# A nanobody against the competence protein ComFB

The target, ComFB: MLNISNYYERLVIDQLWRLAEQADEPFSQAFQEDVACLALNKLPPCYVRNTIDKGINVNEQQYQEMAGAVDIAVEQAIQQVLRRPREHRND

The starting nanobody (VHH): QLQLVESGGGLVQAGGSMRLSCAASGSFGISAMGWHRQAPGKQRELVAAIFLRSTDYDDSVKGRFTISRDNTKNTVYLQMNSLKVEDTAVYYCARYSISGDYTYDYWGQGTQVTVSS

Co-folded model of the target and the binder:
Amino acid sequence: MLNISNYYERLVIDQLWRLAEQADEPFSQAFQEDVACLALNKLPPCYVRNTIDKGINVNEQQYQEMAGAVDIAVEQAIQQVLRRPREHRND
Amino acid sequence: QLQLVESGGGLVQAGGSMRLSCAASGSFGISAMGWHRQAPGKQRELVAAIFLRSTDYDDSVKGRFTISRDNTKNTVYLQMNSLKVEDTAVYYCARYSISGDYTYDYWGQGTQVTVSS
């Protein structure tokens, strides 16, 4: 078992959590998973041995650039899900 | 239980403007909403959607229509400008569920928009 992860996975999960705090109902697991997959597939790969180490070594400018990319990717993923509700998609 | 009531439809000249309103009742919010339309003999199609502050539009209405939300009035609006005869349809507002199986789960009765040349 390899101890590696995509750093963007944490950032996407954090963004979904922030959006859920603004919504007036909880996000379903299906909604979150579909949005996360779509968003991650729009982001460049960023695999690291330890997510904590990447967070420690990322300066503020790098973090803001990555967070901005995540915000855009998640927004685009949500727009995609809203256009084609799950009952009409064959995944 | 959520109920949606559309208003603001009617007859308008081509090139004119109209604003549709969708008032929601009950304790549920309007964080994810969409306007759909169905022209005679056609399938219902999504026109505009809003999720929190994010909006999306069908290509046929981009630049002419604007969806917006007023959380203090629990109301969603569709501002329609530069109207064309092909915009003639019954317009429905719908809520997009994000808690269960995500889909449009509540629909209004619809309001007729007729654009005359």
């Amino acid at each position: 078992m390899l101890n590696i992860s995509n750093y963007y996975e944490r950032l996407v999960i954090d963004q979904l959590w922030r959006l859920a705090e603004q919504a007036d109902e909880p996000f379903s697991q299906a909604f979150q998973e579909d949005v996360a997959c779509l968003a991650l597939n729009k982001l460049p790969p960023c695999y690291v041995r330890n997510t904590i180490d990447k967070g420690i070594n990322v300066n503020e400018q790098q973090y803001q650039e990555m967070a901005g990319a995540v915000d855009i990717a998640v927004e685009q993923a949500i727009q995609q899900v809203l256009r084609r509700p799950r009952e009409h998609r064959n995944d | 239980q959520l109920q949606l009531v559309e208003s603001g439809g009617g007859l308008v000249q081509a090139g004119g403007s109209m604003r549709l309103s969708c008032a929601a009742s009950g304790s549920f919010g309007i964080s994810a909403m969409g306007w759909h339309r169905q022209a005679p003999g056609k399938q219902r199609e999504l026109v505009a959607a809003i999720f929190l502050r994010s909006t999306d539009y069908d290509d046929s209405v981009k630049g002419r229509f604007t969806i917006s939300r007023d959380n203090t009035k629990n109301t969603v609006y569709l501002q329609m400008n530069s109207l064309k005869v092909e915009d003639t349809a019954v317009y429905y507002c719908a809520r997009y569920s994000i808690s269960g199986d995500y889909t449009y789960d509540y629909w209004g009765q619809g309001t007729q928009v007729t654009v005359s040349s």

The site on ComFB combined helices and loops. Hydrophobic side chains, including Phe27, Phe31, Ile78, Val81 and Leu82, were accompanied by acidic Asp24, Glu25 and Asp34 and by basic Arg83 and Arg86. The starting binder approached them mainly through its three binding loops, CDR1, CDR2 and CDR3.

All structures and binding effects described here were computed, and none was measured. Residues are numbered sequentially along each chain, not by an antibody scheme. Each trial was built on, and compared with, the best design so far, called the template.

## 1. Position 56

Changing aspartate 56 to asparagine left predicted binding about the same. This CDR2 residue still lay against the target's Gln79 and Arg83, but its salt bridge to Arg83 became a hydrogen bond. The binder's Asp58 formed its own salt bridge with that arginine, which may have compensated. The starting design remained the template.

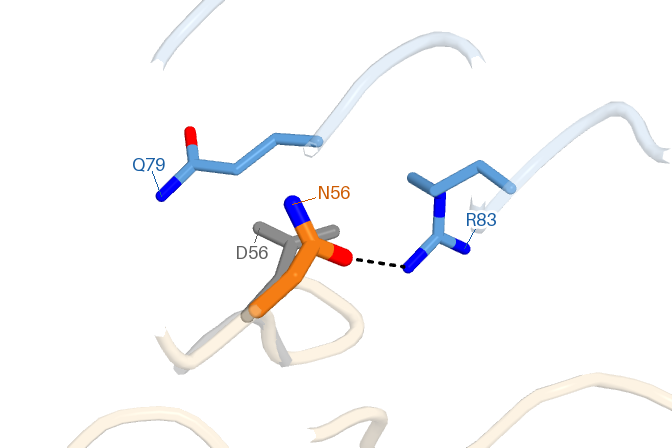
Aspartate 56 to asparagine, with the old side chain in gray, the new in orange, and the target's Gln79 and Arg83 in blue. The close-ups each come from a single predicted structure, whose polar contacts are dashed; the text follows the consensus of the predictions, so the two can differ.

## 2. Position 102

The replacement of tyrosine 102 by tryptophan, in CDR3, was expected to hurt. The tyrosine had touched ComFB's Ala30, Phe31, Val81 and Arg86 while hydrogen-bonding to Asp34. The variant could not be placed reliably, but a larger ring lacking the hydroxyl plausibly suited this partly polar surface less well.

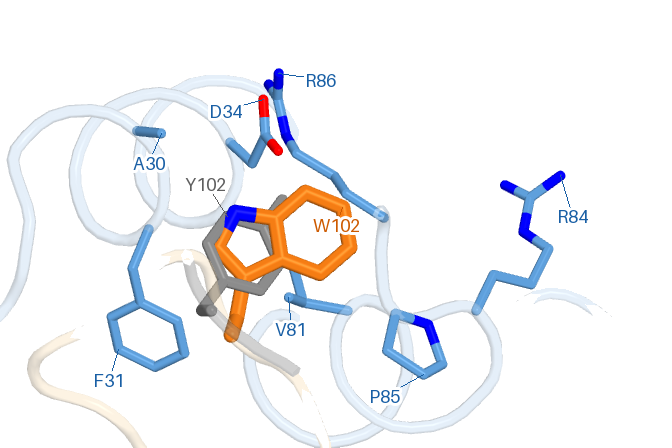
Tyrosine 102 to tryptophan, among target residues including Phe31, Asp34, Val81 and Arg86.

## 3. Positions 56 and 105

Aspartate 56 to asparagine, combined with aspartate 105 to proline, gave a poorer predicted binder. Asp105, in CDR3, had made no steady contact with ComFB, and the variant's pose was uncertain. Since the asparagine alone had been neutral, the proline or the pairing was implicated, though the contacts did not explain why.

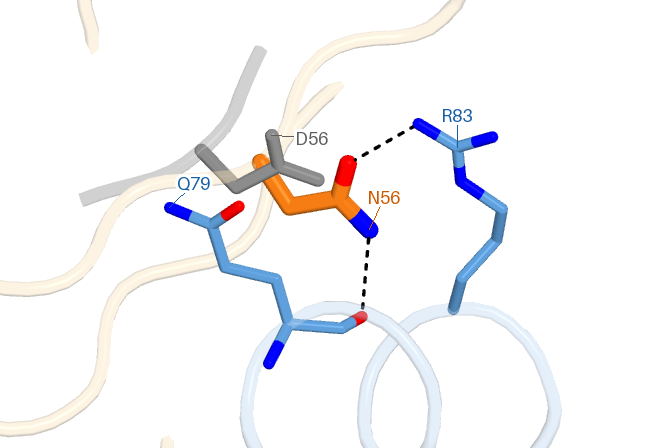
Aspartate 56 to asparagine, beside the target's Gln79 and Arg83.

## 4. Positions 100 and 104

Two CDR3 replacements, glycine 100 to valine and tyrosine 104 to leucine, were together expected to hurt. The glycine backbone had hydrogen-bonded to the target's Ser28, and the tyrosine had rested on Pro85. Valine allows fewer backbone shapes than glycine and may have strained the loop, but no dependable structure emerged and the two effects could not be separated.

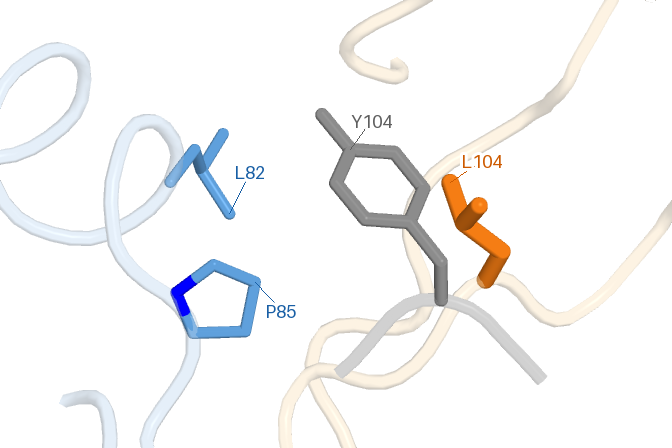
Tyrosine 104 to leucine, near ComFB's Leu82 and Pro85.

## 5. Positions 30 and 51

A poorer predicted binder resulted from isoleucine 30 to tyrosine with phenylalanine 51 to isoleucine.

In CDR1, Ile30 had made a backbone hydrogen bond to the target's Asp24. In CDR2, Phe51 had nestled against its Phe27, Phe31 and Ile78. Removing a ring from that hydrophobic cluster was one possible cause, although the new contacts were unresolved and the tyrosine could also have contributed.

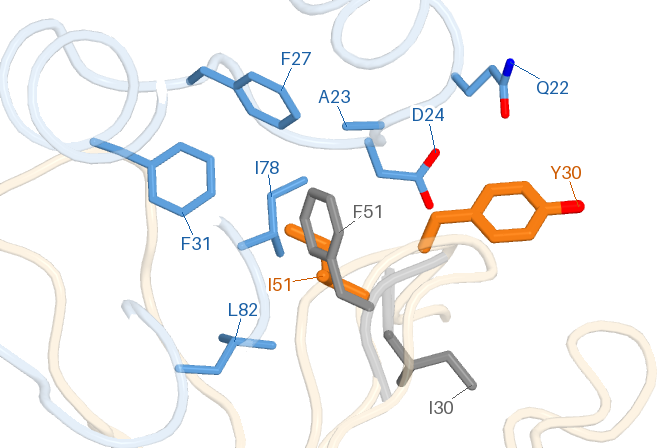
Phenylalanine 51 to isoleucine and isoleucine 30 to tyrosine, with target residues including Asp24, Phe27, Phe31 and Ile78.

## 6. Positions 31 and 99

Serine 31 to threonine plus serine 99 to methionine was expected to hurt binding. Ser31 of CDR1 had hydrogen-bonded to the backbone and side chain of ComFB's Asp24, whereas Ser99 of CDR3 had only grazed Glu25, Pro26 and Ser28. Either added bulk might have crowded this stretch of the target, but the modelled complex was too uncertain to tell.

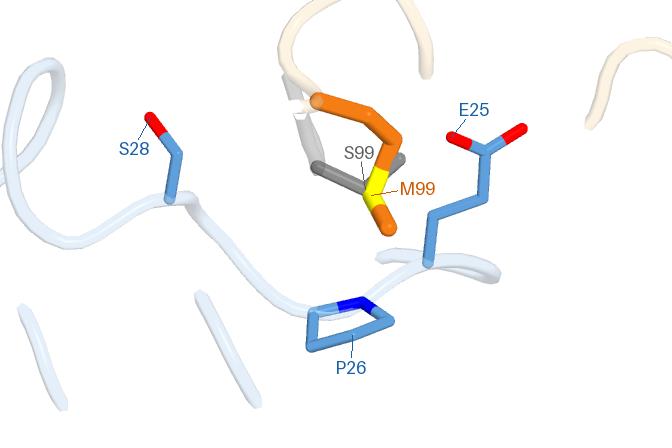
Serine 99 to methionine, alongside the target's Glu25, Pro26 and Ser28.

## 7. Positions 30 and 104

Isoleucine 30 to asparagine and tyrosine 104 to threonine produced a better predicted binder. Position 30 exchanged its backbone hydrogen bond to the target's Asp24 for a bond to the backbone of Gln22. Position 104 left the target's Pro85 to hydrogen-bond with Glu87 and lie against Arg89.

Elsewhere, the binder's Ala32, Ser54 and Tyr96 gained contacts with ComFB's Leu82, Gln79 and Arg86, respectively, and its Lys62 no longer sat near the like-charged Arg83. Its Ser31 lost a hydrogen bond to Asp24, and its Phe51 lost touch with Phe31. The benefit may have come from this broad resettling, and neither replacement could be credited alone. Both were carried into the new template.

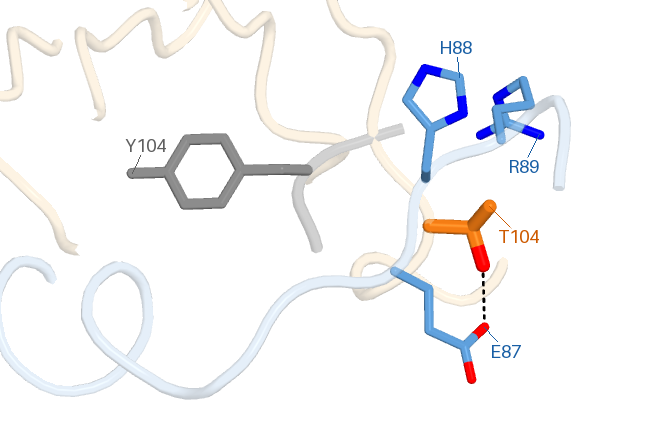
Tyrosine 104 to threonine near the target's Glu87, His88 and Arg89, with the old binder laid onto the new pose.

## 8. Positions 32 and 52

Alanine 32 to valine with leucine 52 to tryptophan made a far poorer predicted binder. Ala32 of CDR1 had touched the target's Leu82, and Leu52 of CDR2 had fitted against the helical Leu19, Gln22 and Ala23. Both replacements were hydrophobic but larger, so crowding was a reasonable guess in the absence of a trustworthy pose.

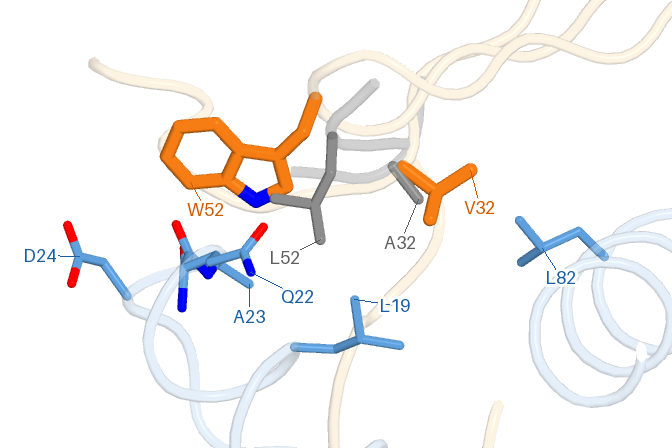
Leucine 52 to tryptophan and alanine 32 to valine, overlaid on the earlier pose near ComFB's Leu19, Gln22, Ala23 and Leu82.

## 9. Positions 31 and 57

Pairing serine 31 to threonine with tyrosine 57 to asparagine was expected to hurt. Ser31 now only brushed the target's Glu25, and Tyr57 of CDR2 bonded to Arg83 through its backbone, which asparagine could in principle also do. These contacts did not explain the loss, and the variant's own could not be established.

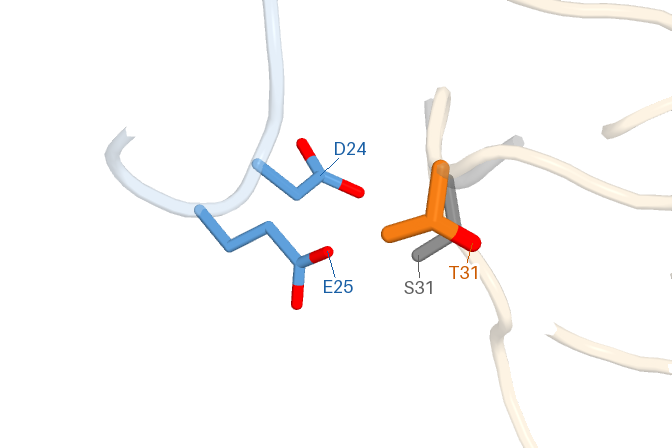
Serine 31 to threonine, next to the target's Asp24 and Glu25.

## 10. Positions 30 and 103

With asparagine 30 to tryptophan and threonine 103 to valine, the design became a much poorer predicted binder. Asn30 had hydrogen-bonded to the backbone of ComFB's Gln22, and Thr103 of CDR3 had paired backbone to backbone with Glu87. No clear binding geometry remained. Both replacements put more hydrophobic groups at polar contacts, which may have been the difficulty.

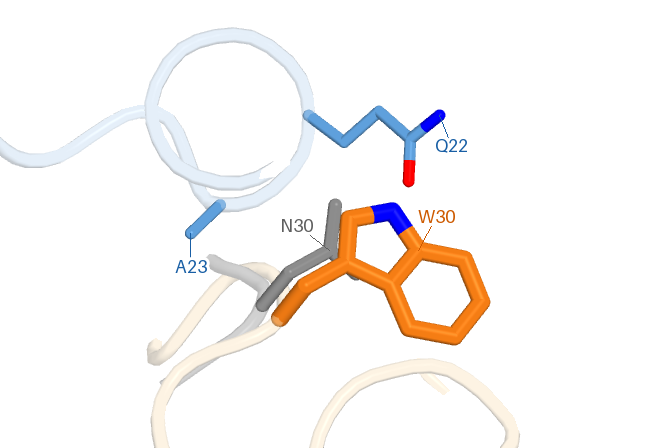
Asparagine 30 to tryptophan, by the target's Gln22 and Ala23.

## 11. Positions 97 and 103

Serine 97 to glutamine and threonine 103 to glutamine were expected to hurt greatly. These CDR3 residues had used their backbones to bond with the target's Arg86 and Glu87, respectively. Such bonds require a close approach, which longer side chains might have obstructed, though the variant's placement was too doubtful to confirm this.

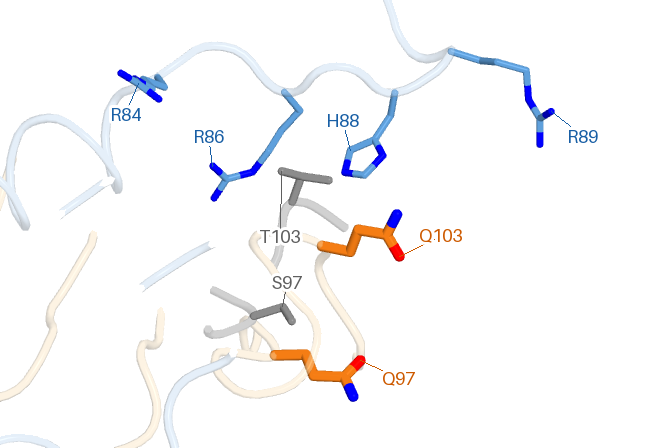
Threonine 103 to glutamine and serine 97 to glutamine, with ComFB's Arg84, Arg86, His88 and Arg89.

## 12. Positions 52 and 56

Leucine 52 to serine, together with aspartate 56 to lysine, yielded a far poorer predicted binder. Its pose was unsettled, but either change offered an explanation. Serine could supply little of the leucine's packing against the target's Leu19, Gln22 and Ala23, while lysine put a positive charge where aspartate had formed a salt bridge with Arg83.

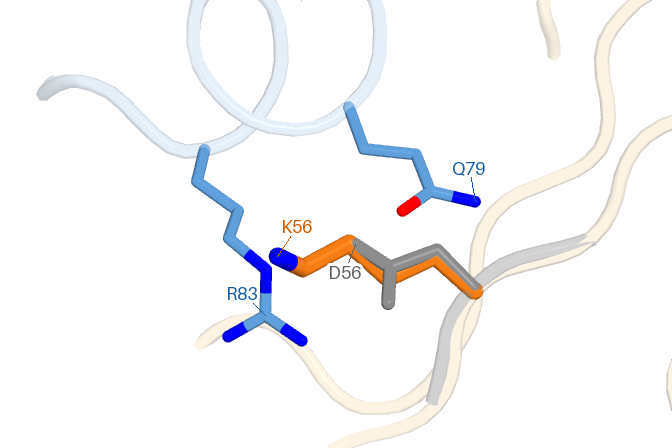
Aspartate 56 to lysine, superimposed on the earlier pose beside the target's Gln79 and Arg83.

## 13. Position 52

On its own, leucine 52 to arginine was expected to hurt severely. The leucine had covered ComFB's Leu19, Gln22 and Ala23, and no reliable arrangement was found for the arginine. A long, charged side chain is costly to shield from water and probably fitted this helical patch badly.

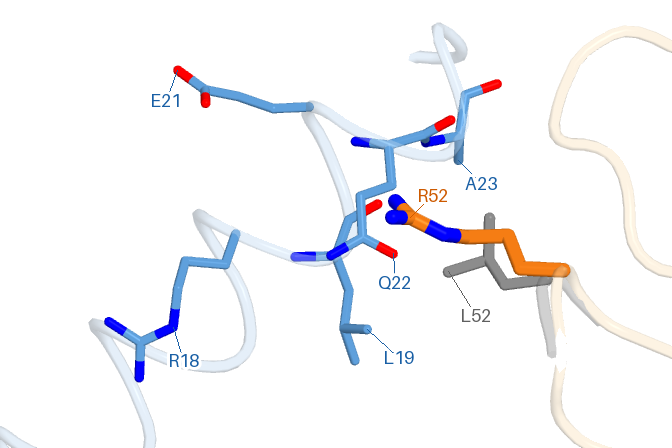
Leucine 52 to arginine, laid onto the earlier pose near target residues including Arg18, Leu19, Gln22 and Ala23.

## 14. Position 104

Threonine 104 to glutamate gave a much poorer predicted binder. The threonine had hydrogen-bonded to the target's Glu87 and touched Arg89. Repulsion between the two glutamates may have outweighed any attraction to the arginine, although no convincing pose was available to test that inference.

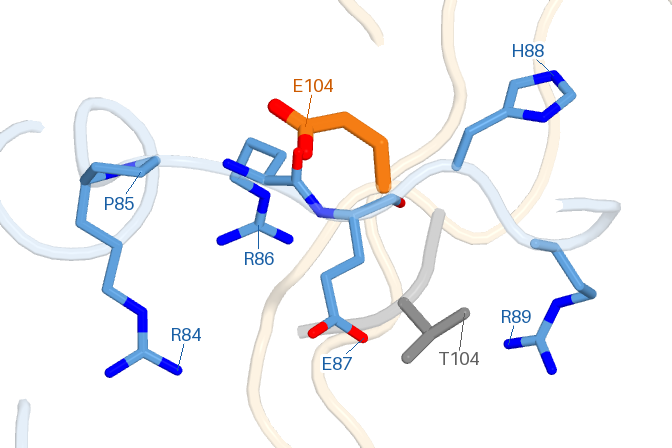
Threonine 104 to glutamate, overlaid on the earlier pose along ComFB's Arg84 to Arg89.

## 15. Position 55

Changing threonine 55 to leucine, in CDR2, was expected to hurt substantially. The threonine had contributed a backbone hydrogen bond to the target's Gln79, and the variant's contacts were indeterminate. That bond did not account for so large a side-chain effect; threonine may have helped to shape the loop.

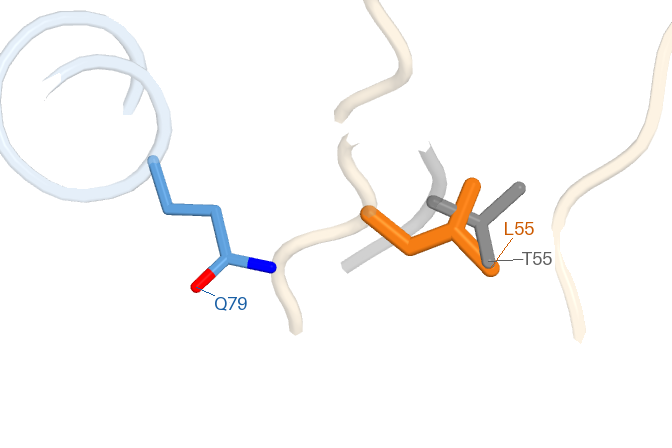
Threonine 55 to leucine, near the target's Gln79.

## 16. Position 56

Aspartate 56 to threonine was expected to make little difference. A hydrogen bond replaced the salt bridge with ComFB's Arg83, and packing shifted from Gln79 to Leu82 and Arg83. Among other exchanges, the binder's Phe51 left the target's Ile78 for Phe31 and Leu82. As with asparagine, a neutral hydrogen-bonding partner seemed sufficient here. The template kept its aspartate.

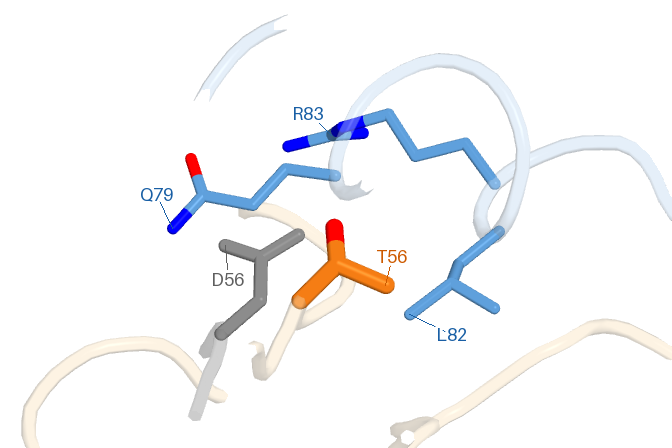
Aspartate 56 to threonine, with the target's Gln79, Leu82 and Arg83.

## 17. Position 98

Isoleucine 98 to leucine, in CDR3, was expected to help. Leucine preserved the packing against ComFB's Glu25, Phe27 and Phe31 and the backbone pairing with Ser28, while adding a backbone hydrogen bond to Glu25. Moving the side-chain branch away from the main chain may have let the loop settle more comfortably.

In CDR2, the backbone bond to the target's Gln79 passed from Thr55 to Ser54, and Leu52 lost contact with the target's Leu19. Leu98 joined Asn30 and Thr104 in the template.

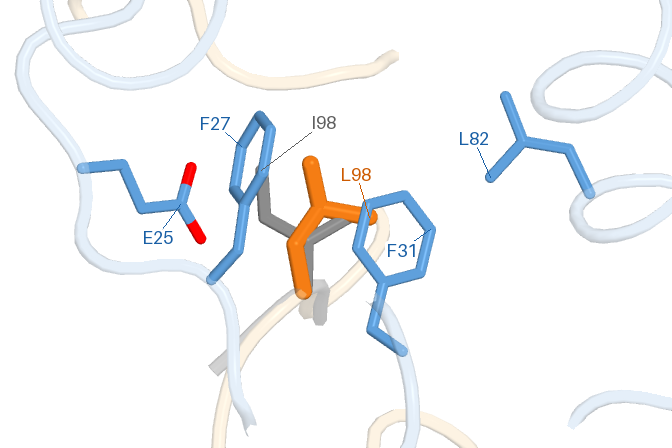
Isoleucine 98 to leucine, among ComFB's Glu25, Phe27, Phe31 and Leu82.

## 18. Position 104

Reverting threonine 104 to tyrosine produced a comparable predicted binder. Contacts with the target's Glu87 and Arg89 gave way to packing against Pro85 and a hydrogen bond to the Leu82 backbone. The binder's Ala49 also met Leu82, while its Trp107 left ComFB's His88. The two arrangements appeared to be an even trade, and the template retained threonine.

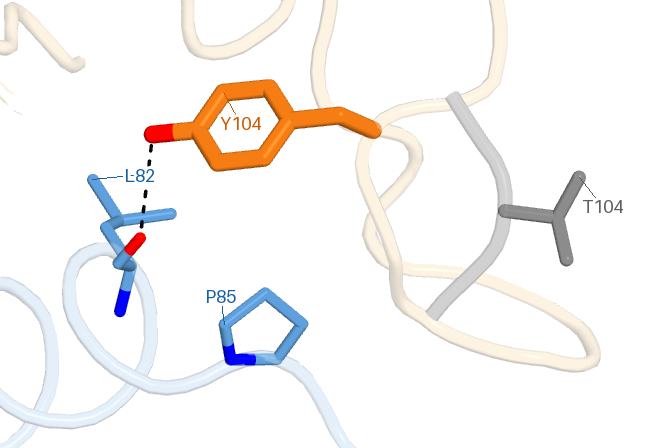
Threonine 104 to tyrosine near the target's Leu82 and Pro85, with the old binder laid onto the new pose.

## 19. Positions 104 and 105

Threonine 104 to leucine with aspartate 105 to proline made a far better predicted binder. Leu104 gave up the threonine's hydrogen bonds to the target's Glu87 and Arg89 and lay against Arg86, His88 and Arg89. Pro105 rested on the target's Pro85, abandoning the aspartate's salt bridge to Arg86 and backbone bonds to Glu87 and Arg89.

The binder's framework residues His36 and Arg44 reached Pro85 and Glu87, respectively, although its Ala32, Tyr102 and Trp107 lost some packing. Nonpolar contact and a stiffer CDR3 may have seated the target loop more snugly. Each replacement had appeared in a poorer predicted binder with another partner on the starting template, so the benefit probably depended on context. Both were kept.

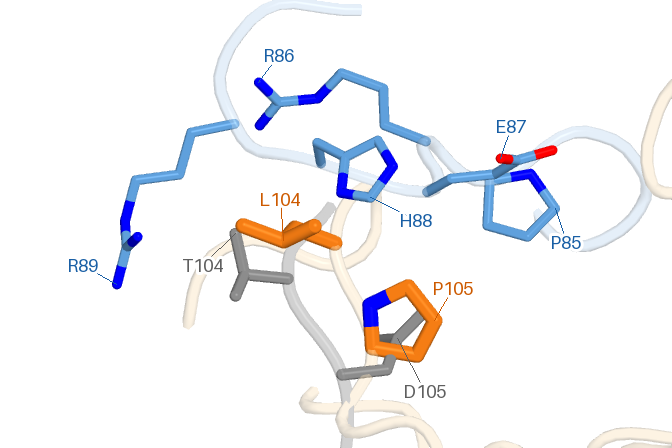
Threonine 104 to leucine and aspartate 105 to proline, along ComFB's Pro85 to Arg89.

## The resulting design

The best design overall carried Asn30, Leu98, Leu104 and Pro105. It was a far better predicted binder than the starting nanobody, and its interface was modelled with confidence.

Its sequence: QLQLVESGGGLVQAGGSMRLSCAASGSFGNSAMGWHRQAPGKQRELVAAIFLRSTDYDDSVKGRFTISRDNTKNTVYLQMNSLKVEDTAVYYCARYSLSGDYTLPYWGQGTQVTVSS

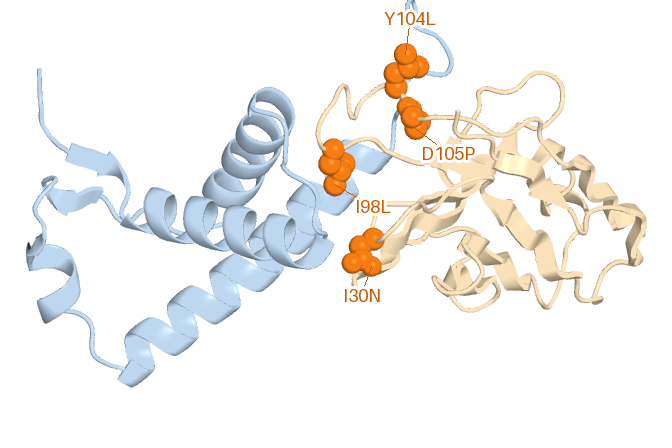
The whole final complex, with ComFB in pale blue, the nanobody in pale orange, and side chains that differ from the start as orange spheres.

## What the predictions favored

At ComFB's hydrophobic patch, the predictions favored the binder's Phe51, Leu98 and Tyr102, with Tyr96 covering the target's Leu82 and Pro85. Shape appeared to matter: leucine was preferred to isoleucine at 98, and tyrosine, which also bonded to the target's Asp34, to tryptophan at 102.

In CDR2, they favored a medium-sized hydrophobic residue at 52 and threonine at 55. Position 56 accepted aspartate, asparagine or threonine as a small polar partner for the target's Arg83. In CDR1, Asn30 supplied a hydrogen bond, though its contribution was never isolated. Against the target loop from Pro85 to Arg89, the preferred arrangement was Leu104 and Pro105 as a pair, supported by Thr103 and the framework.

The clearest choices to avoid, each expected to hurt on its own, were arginine at 52, leucine at 55, tryptophan at 102 and glutamate at 104. Paired replacements also argued, less directly, against lysine at 56, large aromatic rings at 30, and enlarging the small residues of CDR1 and CDR3.